# Mutating a nanobody against UPF0102 protein H0V37_12495

The target is UPF0102 protein H0V37_12495, from the Terrabacteria group.

Target sequence: MATARPSTDFGRHGEDLARTFLESLGYGFIARNWHCRAGEIDLIMRDGTEIVFVEVKTRHGERAGRAEDAVSRSKSRKLLAAGEWYIMKHPENHDVIWRCDLVAITVSPGRRPDIAHFVNAIVTG

Starting nanobody, numbered sequentially along the chain: QLQLVESGGGLVQAGGSMRLSCAASRNIGNMVVGWHRQAPGKQRELVAKIFEDLTYYADSVKGRFTISRDNTKNTVYLQMNSLKVEDTAVYYCAARKTSSGYYYWGQGTQVTVSS

Structure prediction before any mutation:
């Protein structure tokens, strides 16, 4: 059961936008808000035979630094570890190719949301 | 660079036990470490892997093999019990960072199970 917070309407809207966007590209939905001891994953999608762990970043308007600029080394490491946890817990996927993408969403008053998709943008270094 | 050195292979009778060791030249506690094997005429296959406290085993070895690690020695082990002739293979230690497609491989150690 997903846990709601006061700011989750904005973040949930961003995640819904990201999911809809990725589905329009032909991705299949697997799960959202997946948690483990290593961290959490906003969206889990399938791109053909690949599993895609998606970090969703949503921001109001144009701020100093773009949404994609906010993913720290620490957060990247946690997402990658959480991805490995997901694969380990779903052993039917032990040999699957997987990656971590970033979807950056900018919401501005009176404008359509700006959605940027960065394939394989979150890597170990 | 990371170097991996396997040891512990050899000849053993069916039903016997053997422990393989994979010594790493650096800390591997944050890596996915696994054992793979290649039997004559077969493709290399994953046998077992470990990441943090999670483990995975191929169906053919589940219940007989145990992967473990000692991070203080930068070493990963494969305890092989109830060995079968079908377990005969060269066993390779492999490690990678999470999500990385690049694997560091050891040289391999021969395990031969005689009937």
């Amino acid at each position: 059961m997903a846990t709601a917070r006061p700011s989750t309407d904005f973040g949930r809207h961003g995640e819904d936008l990201a999911r809809t966007f990725l589905e329009s590209l032909g991705y299949g939905f697997i799960a959202r808000n997946w948690h483990c001891r290593a961290g959490e994953i906003d969206l889990i999608m399938r791109d053909g035979t690949e599993i895609v762990f998606v970090e969703v970043k949503t921001r109001h308007g144009e701020r100093a630094g773009r949404a994609e600029d906010a993913v720290s080394r620490s957060k990247s490491r946690k997402l990658l570890a959480a991805g490995e946890w997901y694969i380990m817990k779903h052993p039917e996927n032990h040999d699957v190719i997987w990656r971590c993408d970033l979807v950056a969403i900018t919401v501005s008053p009176g404008r359509r949301p700006d959605i940027a998709h960065f394939v394989n943008a979150i890597v170990t270094g | 660079q990371l170097q991996l050195v396997e040891s512990g292979g050899g000849l053993v009778q069916a039903g016997g036990s053997m422990r393989l060791s994979c010594a790493a030249s650096r800390n591997i506690g944050n890596m996915v470490v696994g054992w793979h094997r290649q039997a004559p005429g077969k493709q290399r296959e994953l046998v077992a892997k470990i990441f943090e406290d999670l483990t995975y085993y191929a169906d053919s070895v589940k219940g007989r093999f145990t992967i473990s690690r000692d991070n203080t020695k930068n070493t990963v082990y494969l305890q092989m019990n109830s060995l079968k002739v079908e377990d005969t293979a060269v066993y390779y230690c492999a490690a990678r960072k999470t999500s990385s497609g690049y694997y560091y491989w050891g040289q391999g150690t021969q395990v031969t199970v005689s009937s």

Every structure here, and every gain, loss or tie in binding, is a computational estimate rather than a measurement.

## Y to P at position 56

The binder's Y56, in CDR2, lies against target M88, P91 and H94 and hydrogen-bonds to H94. The predicted effect of proline on binding, judged against the starting design, is a reduction.

P56 reaches only M88, and the pose shifts. Binder K49 loses its hydrogen bond to the H94 backbone, and binder E52 no longer rests on target W85. Losing the aromatic ring and constraining the backbone may both contribute. The starting design remains the current lead.

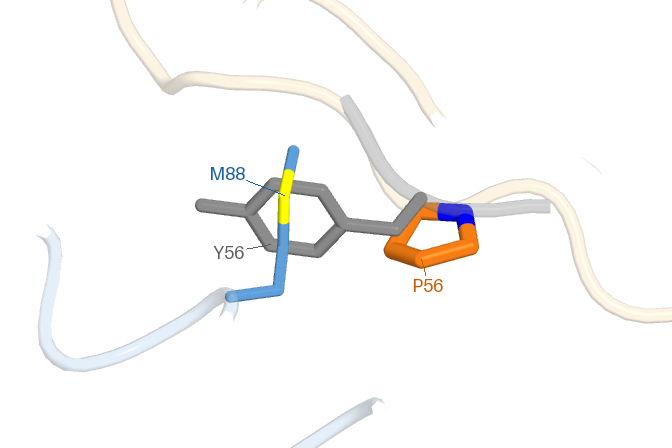
Y to P at position 56 beside target M88, with the old binder overlaid on the new pose (old side chain gray, new orange, target blue). Only one of the repeated predictions is pictured each time, with dashes for its possible hydrogen bonds; the text goes by what most predictions agree on, which may be fewer bonds.

## L to V at position 54, Y to S at position 56

Binder L54 touches target W85 and M88, while Y56 spans M88, P91 and H94. Shrinking both leaves predicted binding about as it is.

V54 keeps both partners, but S56 touches only M88, and binder K49's bond to H94 disappears. Tyrosine's wider reach seems dispensable here, unless valine compensates. Neither mutation is kept.

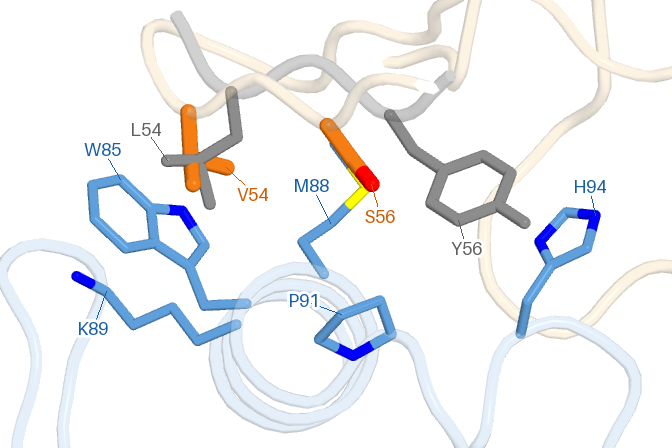
L to V at position 54 and Y to S at position 56, with target W85, M88, P91 and H94.

## F to K at position 51, Y to T at position 56

Binder F51 lies on a target helix at A81, E84 and W85, and Y56 covers M88 and the following loop. According to the prediction, these mutations make the binder far worse at holding the target.

The mutant cannot be placed reliably, so its contacts are unknown. A charged lysine may be a poor substitute for a flat, nonpolar ring, though threonine could share the blame. The lead stands.

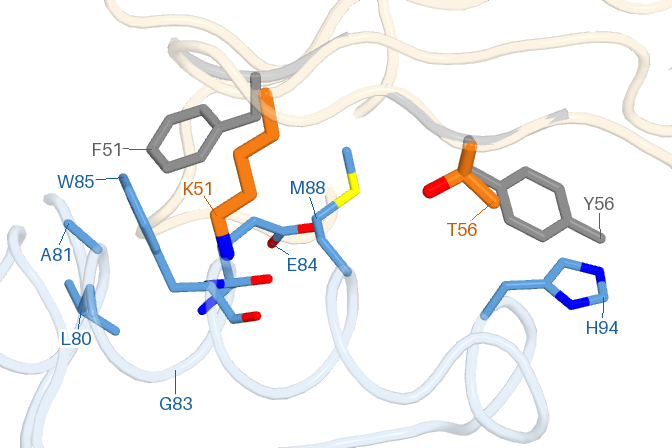
F to K at position 51 and Y to T at position 56, overlaid on the earlier pose near target A81, E84, W85 and M88.

## F to Y at position 51, L to Y at position 54

Binder F51 and L54 both touch target W85. The computed effect of making both tyrosine is a large reduction in binding.

Again there is no trustworthy structure. An extra hydroxyl at 51 and a bulkier residue at 54 might crowd the helix or bury polar groups without partners. Both mutations are dropped.

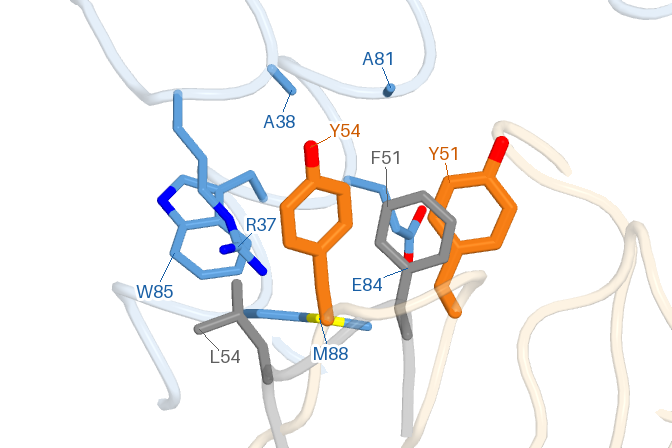
F to Y at position 51 and L to Y at position 54, with target R37, A81, E84, W85 and M88.

## D to E at position 53, S to N at position 99

Binder D53 forms a salt bridge with target R37, and binder S99, in CDR3, touches target W98. This pair of mutations strengthens predicted binding.

E53 keeps the salt bridge and also meets target W85, while N99 keeps W98 and adds target L80. The longer side chains probably fill the interface better, though their contributions cannot be separated. This mutant becomes the current lead.

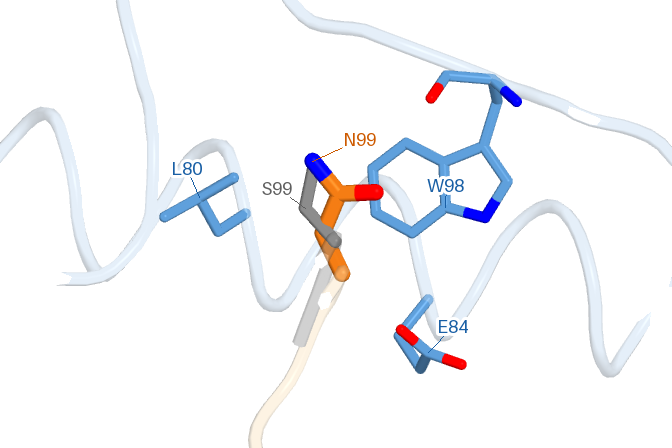
S to N at position 99, with target L80, E84 and W98.

## T to P at position 98

Binder T98 sits against target L80 and E84. According to the prediction, proline makes the binder better at holding the target.

P98 touches only L80, and binder L54 loses a contact it had in the lead with target K89, so contacts do not explain the gain. Proline restricts the backbone and may hold CDR3 in a suitable shape. The mutation is carried forward.

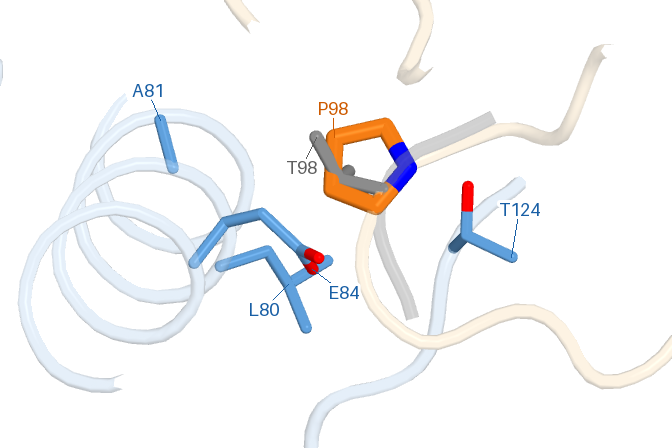
T to P at position 98, with target L80, A81, E84 and T124.

## Y to V at position 56, K to L at position 97

Binder Y56 still covers target M88, P91 and H94. Binder K97 touches target T124 and hydrogen-bonds to the backbone of G125. Judged against the current lead, the predicted effect on binding is neutral.

V56 keeps only M88, L97 keeps only T124, and binder K49's bond to H94 goes. Either those losses matter little or the mutations offset each other. The lead is unchanged.

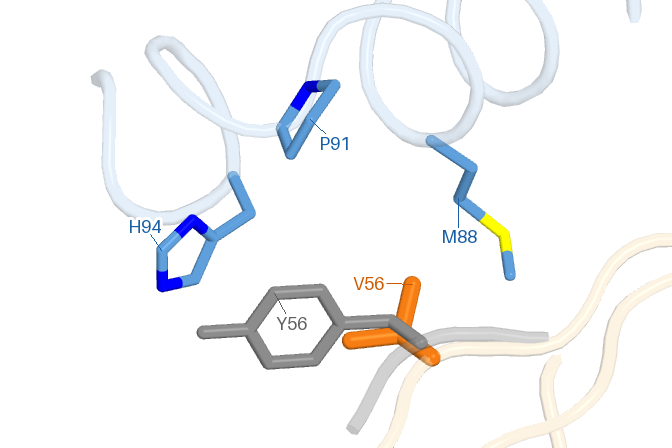
Y to V at position 56, with target M88, P91 and H94.

## Y to G at position 56, N to D at position 99

Binder Y56 rests on target M88, P91 and H94. Binder N99 touches target L80 and W98, and its backbone hydrogen-bonds to E84. Mutating both greatly weakens predicted binding.

G56 only grazes M88, and binder K49 loses its bond to H94. D99 keeps its packing but not the bond to E84. Glycine may loosen CDR2, and aspartate may be repelled by the acidic E84. Neither is kept.

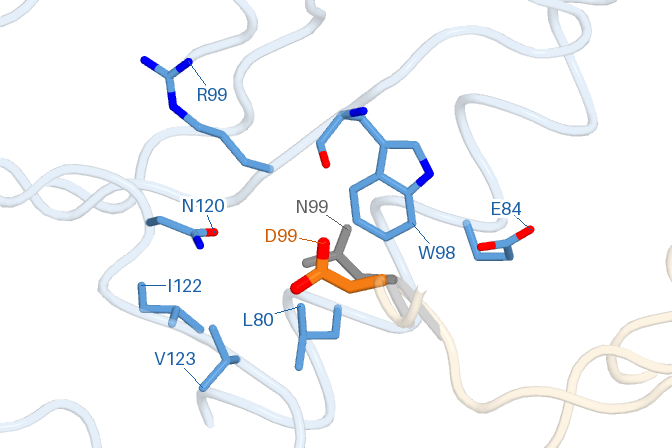
N to D at position 99, with target L80, E84, W98 and R99.

## K to T at position 49, T to K at position 55

Binder K49 leans on target M88 and bonds to the H94 backbone, whereas binder T55 scarcely reaches M88. The prediction makes this mutant far worse at holding the target.

T49 still touches M88, but neither it nor binder Y56 hydrogen-bonds to H94, and K55 stays peripheral. A lysine at 55 apparently cannot stand in for the one at 49. The lead stands.

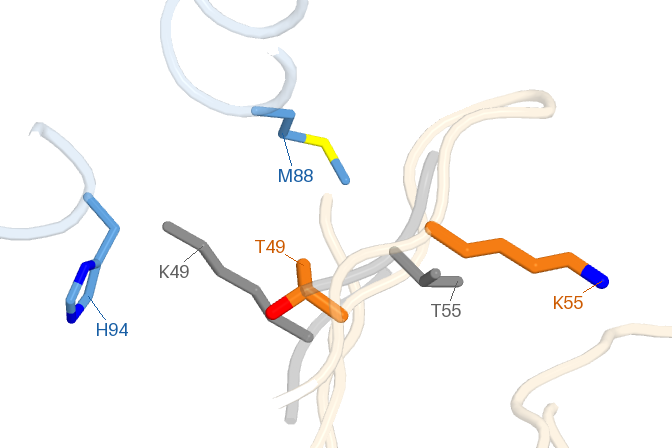
K to T at position 49 and T to K at position 55, with target M88 and H94.

## K to L at position 97, S to G at position 100

Binder K97 contacts target T124 and G125, and binder S100 just brushes T124. The predicted effect of these mutations on binding is an improvement.

L97 keeps T124 without the bond to G125, and G100 remains marginal, but binder N99 gains a hydrogen bond to the backbone of target W98. Glycine's flexibility may let the loop settle, although neither mutation is tested alone. Both enter the current lead.

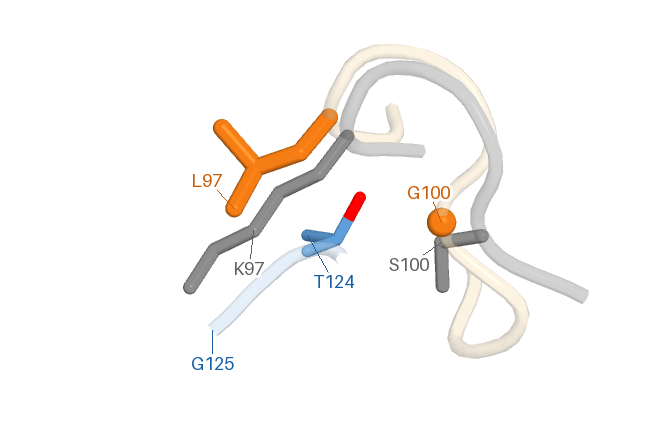
K to L at position 97 and S to G at position 100, with target T124 and G125.

## P to H at position 98, N to I at position 99

In this lead, binder P98 touches target L80 and A81, and its backbone bonds to T124. Binder N99 hydrogen-bonds with target E84 and W98. Replacing both sharply weakens modelled binding.

H98 touches only T124, I99 touches only W98, and those hydrogen bonds vanish. Isoleucine has no side-chain amide to offer, and removing proline probably alters the loop's shape. The mutant is set aside.

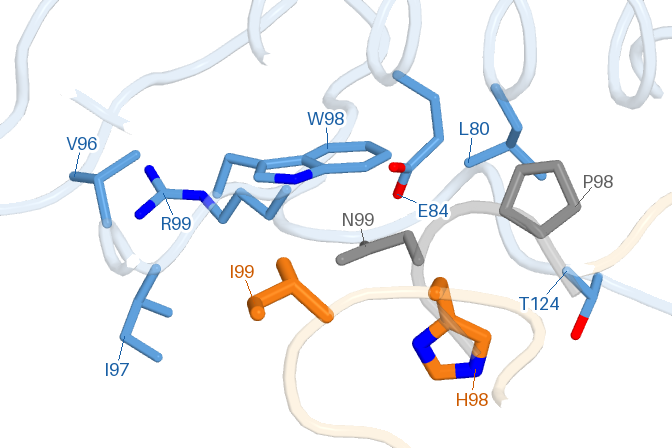
P to H at position 98 and N to I at position 99, with target L80, E84, W98 and T124.

## Y to V at position 56, L to I at position 97

Binder Y56 meets target M88, P91 and H94, and binder L97 meets T124. According to the prediction, this mutant is worse at holding the target.

V56 retains only M88. I97 keeps T124, but binder P98 loses its backbone bond there. New contacts from binder F51 to target M88 and binder L54 to target K89 do not make up the difference. Since V56 also appears in a neutral mutant, isoleucine's branching near the backbone is a suspect, though the backgrounds differ. The lead stays.

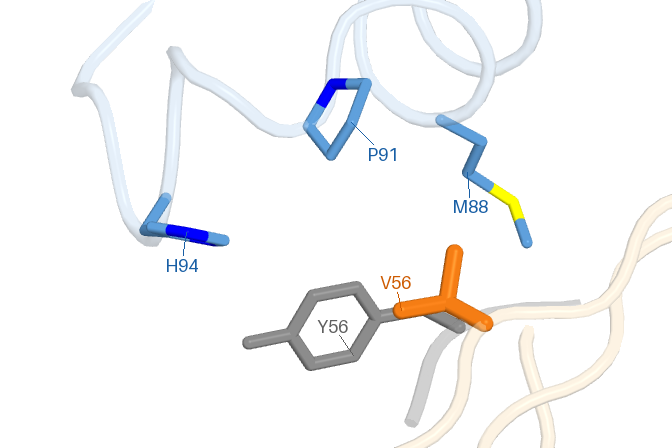
Y to V at position 56, with target M88, P91 and H94.

## G to H at position 100

Binder G100 makes only glancing contact with target T124. The computed effect of histidine on binding is a reduction.

H100 merely skims target T124 and G125, and binder P98's backbone bond to T124 is lost. Position 100 therefore seems to act through loop shape more than direct contact. Glycine stays.

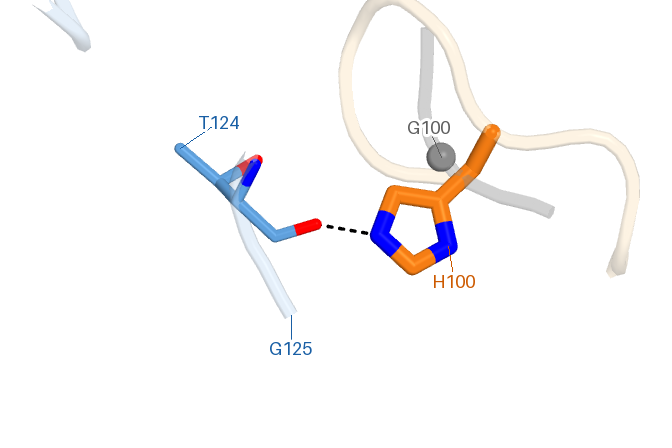
G to H at position 100, with target T124 and G125.

## L to K at position 54

Binder L54 sits against target W85 and M88. Lysine here greatly weakens predicted binding.

K54 touches both and also target K89, while M88 gains contact with binder F51 and loses it with binder Y56. The likely cost is a positive charge on a nonpolar patch, beside another lysine. Leucine is retained.

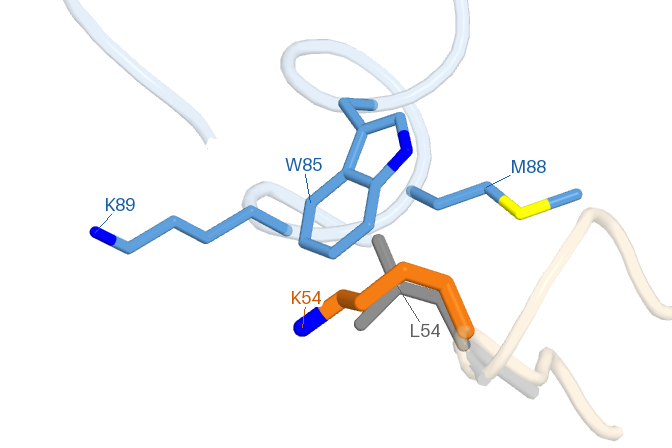
L to K at position 54, with target W85, M88 and K89.

## F to V at position 51, L to K at position 54

Together, binder F51 and L54 cover target A81, E84, W85 and M88. The prediction leaves this mutant far worse at holding the target.

No dependable pose emerges. K54 is already costly alone, so valine's effect is unclear, but it provides no rescue. The lead is unchanged.

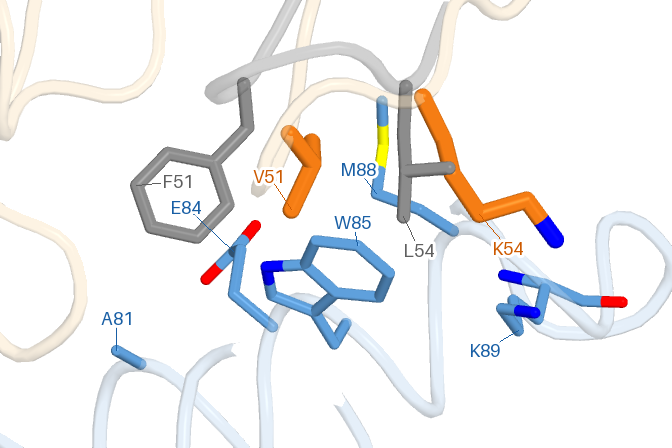
F to V at position 51 and L to K at position 54, overlaid on the earlier pose near target A81, E84, W85, M88 and K89.

## E to D at position 53, P to T at position 98

Binder E53 contacts target R37 and W85, and binder P98 contacts target L80, A81 and T124. The predicted effect of restoring both starting residues is a large reduction in binding.

D53 keeps the salt bridge but loses W85. T98 touches only T124, without the backbone bond, and binder Y56 leaves target M88. This fits the idea that reach at 53 and rigidity at 98 help, without separating them. Neither reversion is kept.

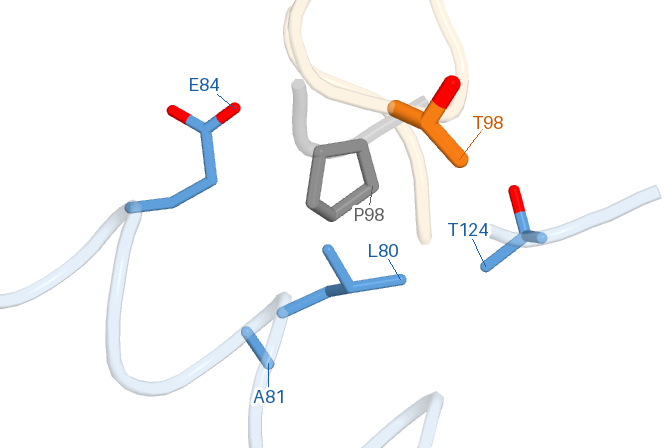
P to T at position 98, with target L80, A81, E84 and T124.

## What this target wants from a binder

The best design carries D to E at position 53, K to L at 97, T to P at 98, S to N at 99 and S to G at 100. It is predicted to bind far better than the start, with a confidently modelled interface.

Final sequence: QLQLVESGGGLVQAGGSMRLSCAASRNIGNMVVGWHRQAPGKQRELVAKIFEELTYYADSVKGRFTISRDNTKNTVYLQMNSLKVEDTAVYYCAARLPNGGYYYWGQGTQVTVSS

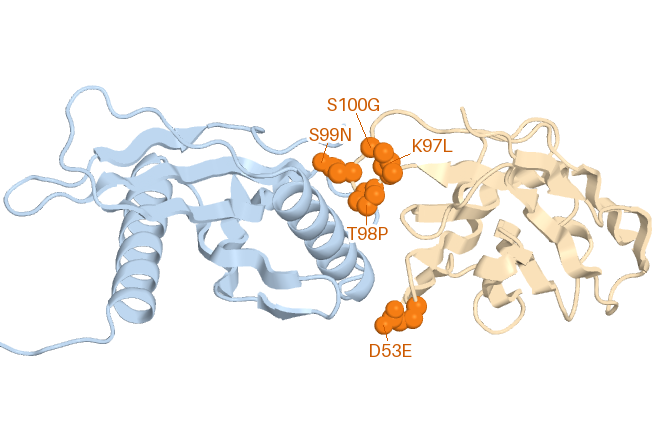
The final complex, with the target pale blue, the binder pale orange and the mutated side chains as orange spheres.

The predictions favor nonpolar cover for the target helix around A81, W85 and M88. Binder F51 and L54 supply it, and valine at 54 is tolerated in one pairing. Polar contacts surround this patch: binder E53 pairs with target R37, binder R96 pairs with target E84, which binder V32 also touches, and binder K49 reaches the backbone of target H94. Tyrosine at binder position 56 extends the cover, although serine and valine each appear in a neutral mutant.

In CDR3, the predictions favor leucine at 97 against target T124, a rigid proline at 98, an asparagine at 99 bonding with target E84 and W98, and a small glycine at 100.

They argue most directly against lysine at 54, proline at 56 and histidine at 100. Replacing K49, F51 or N99 also looks risky, though that evidence comes entirely from double mutants.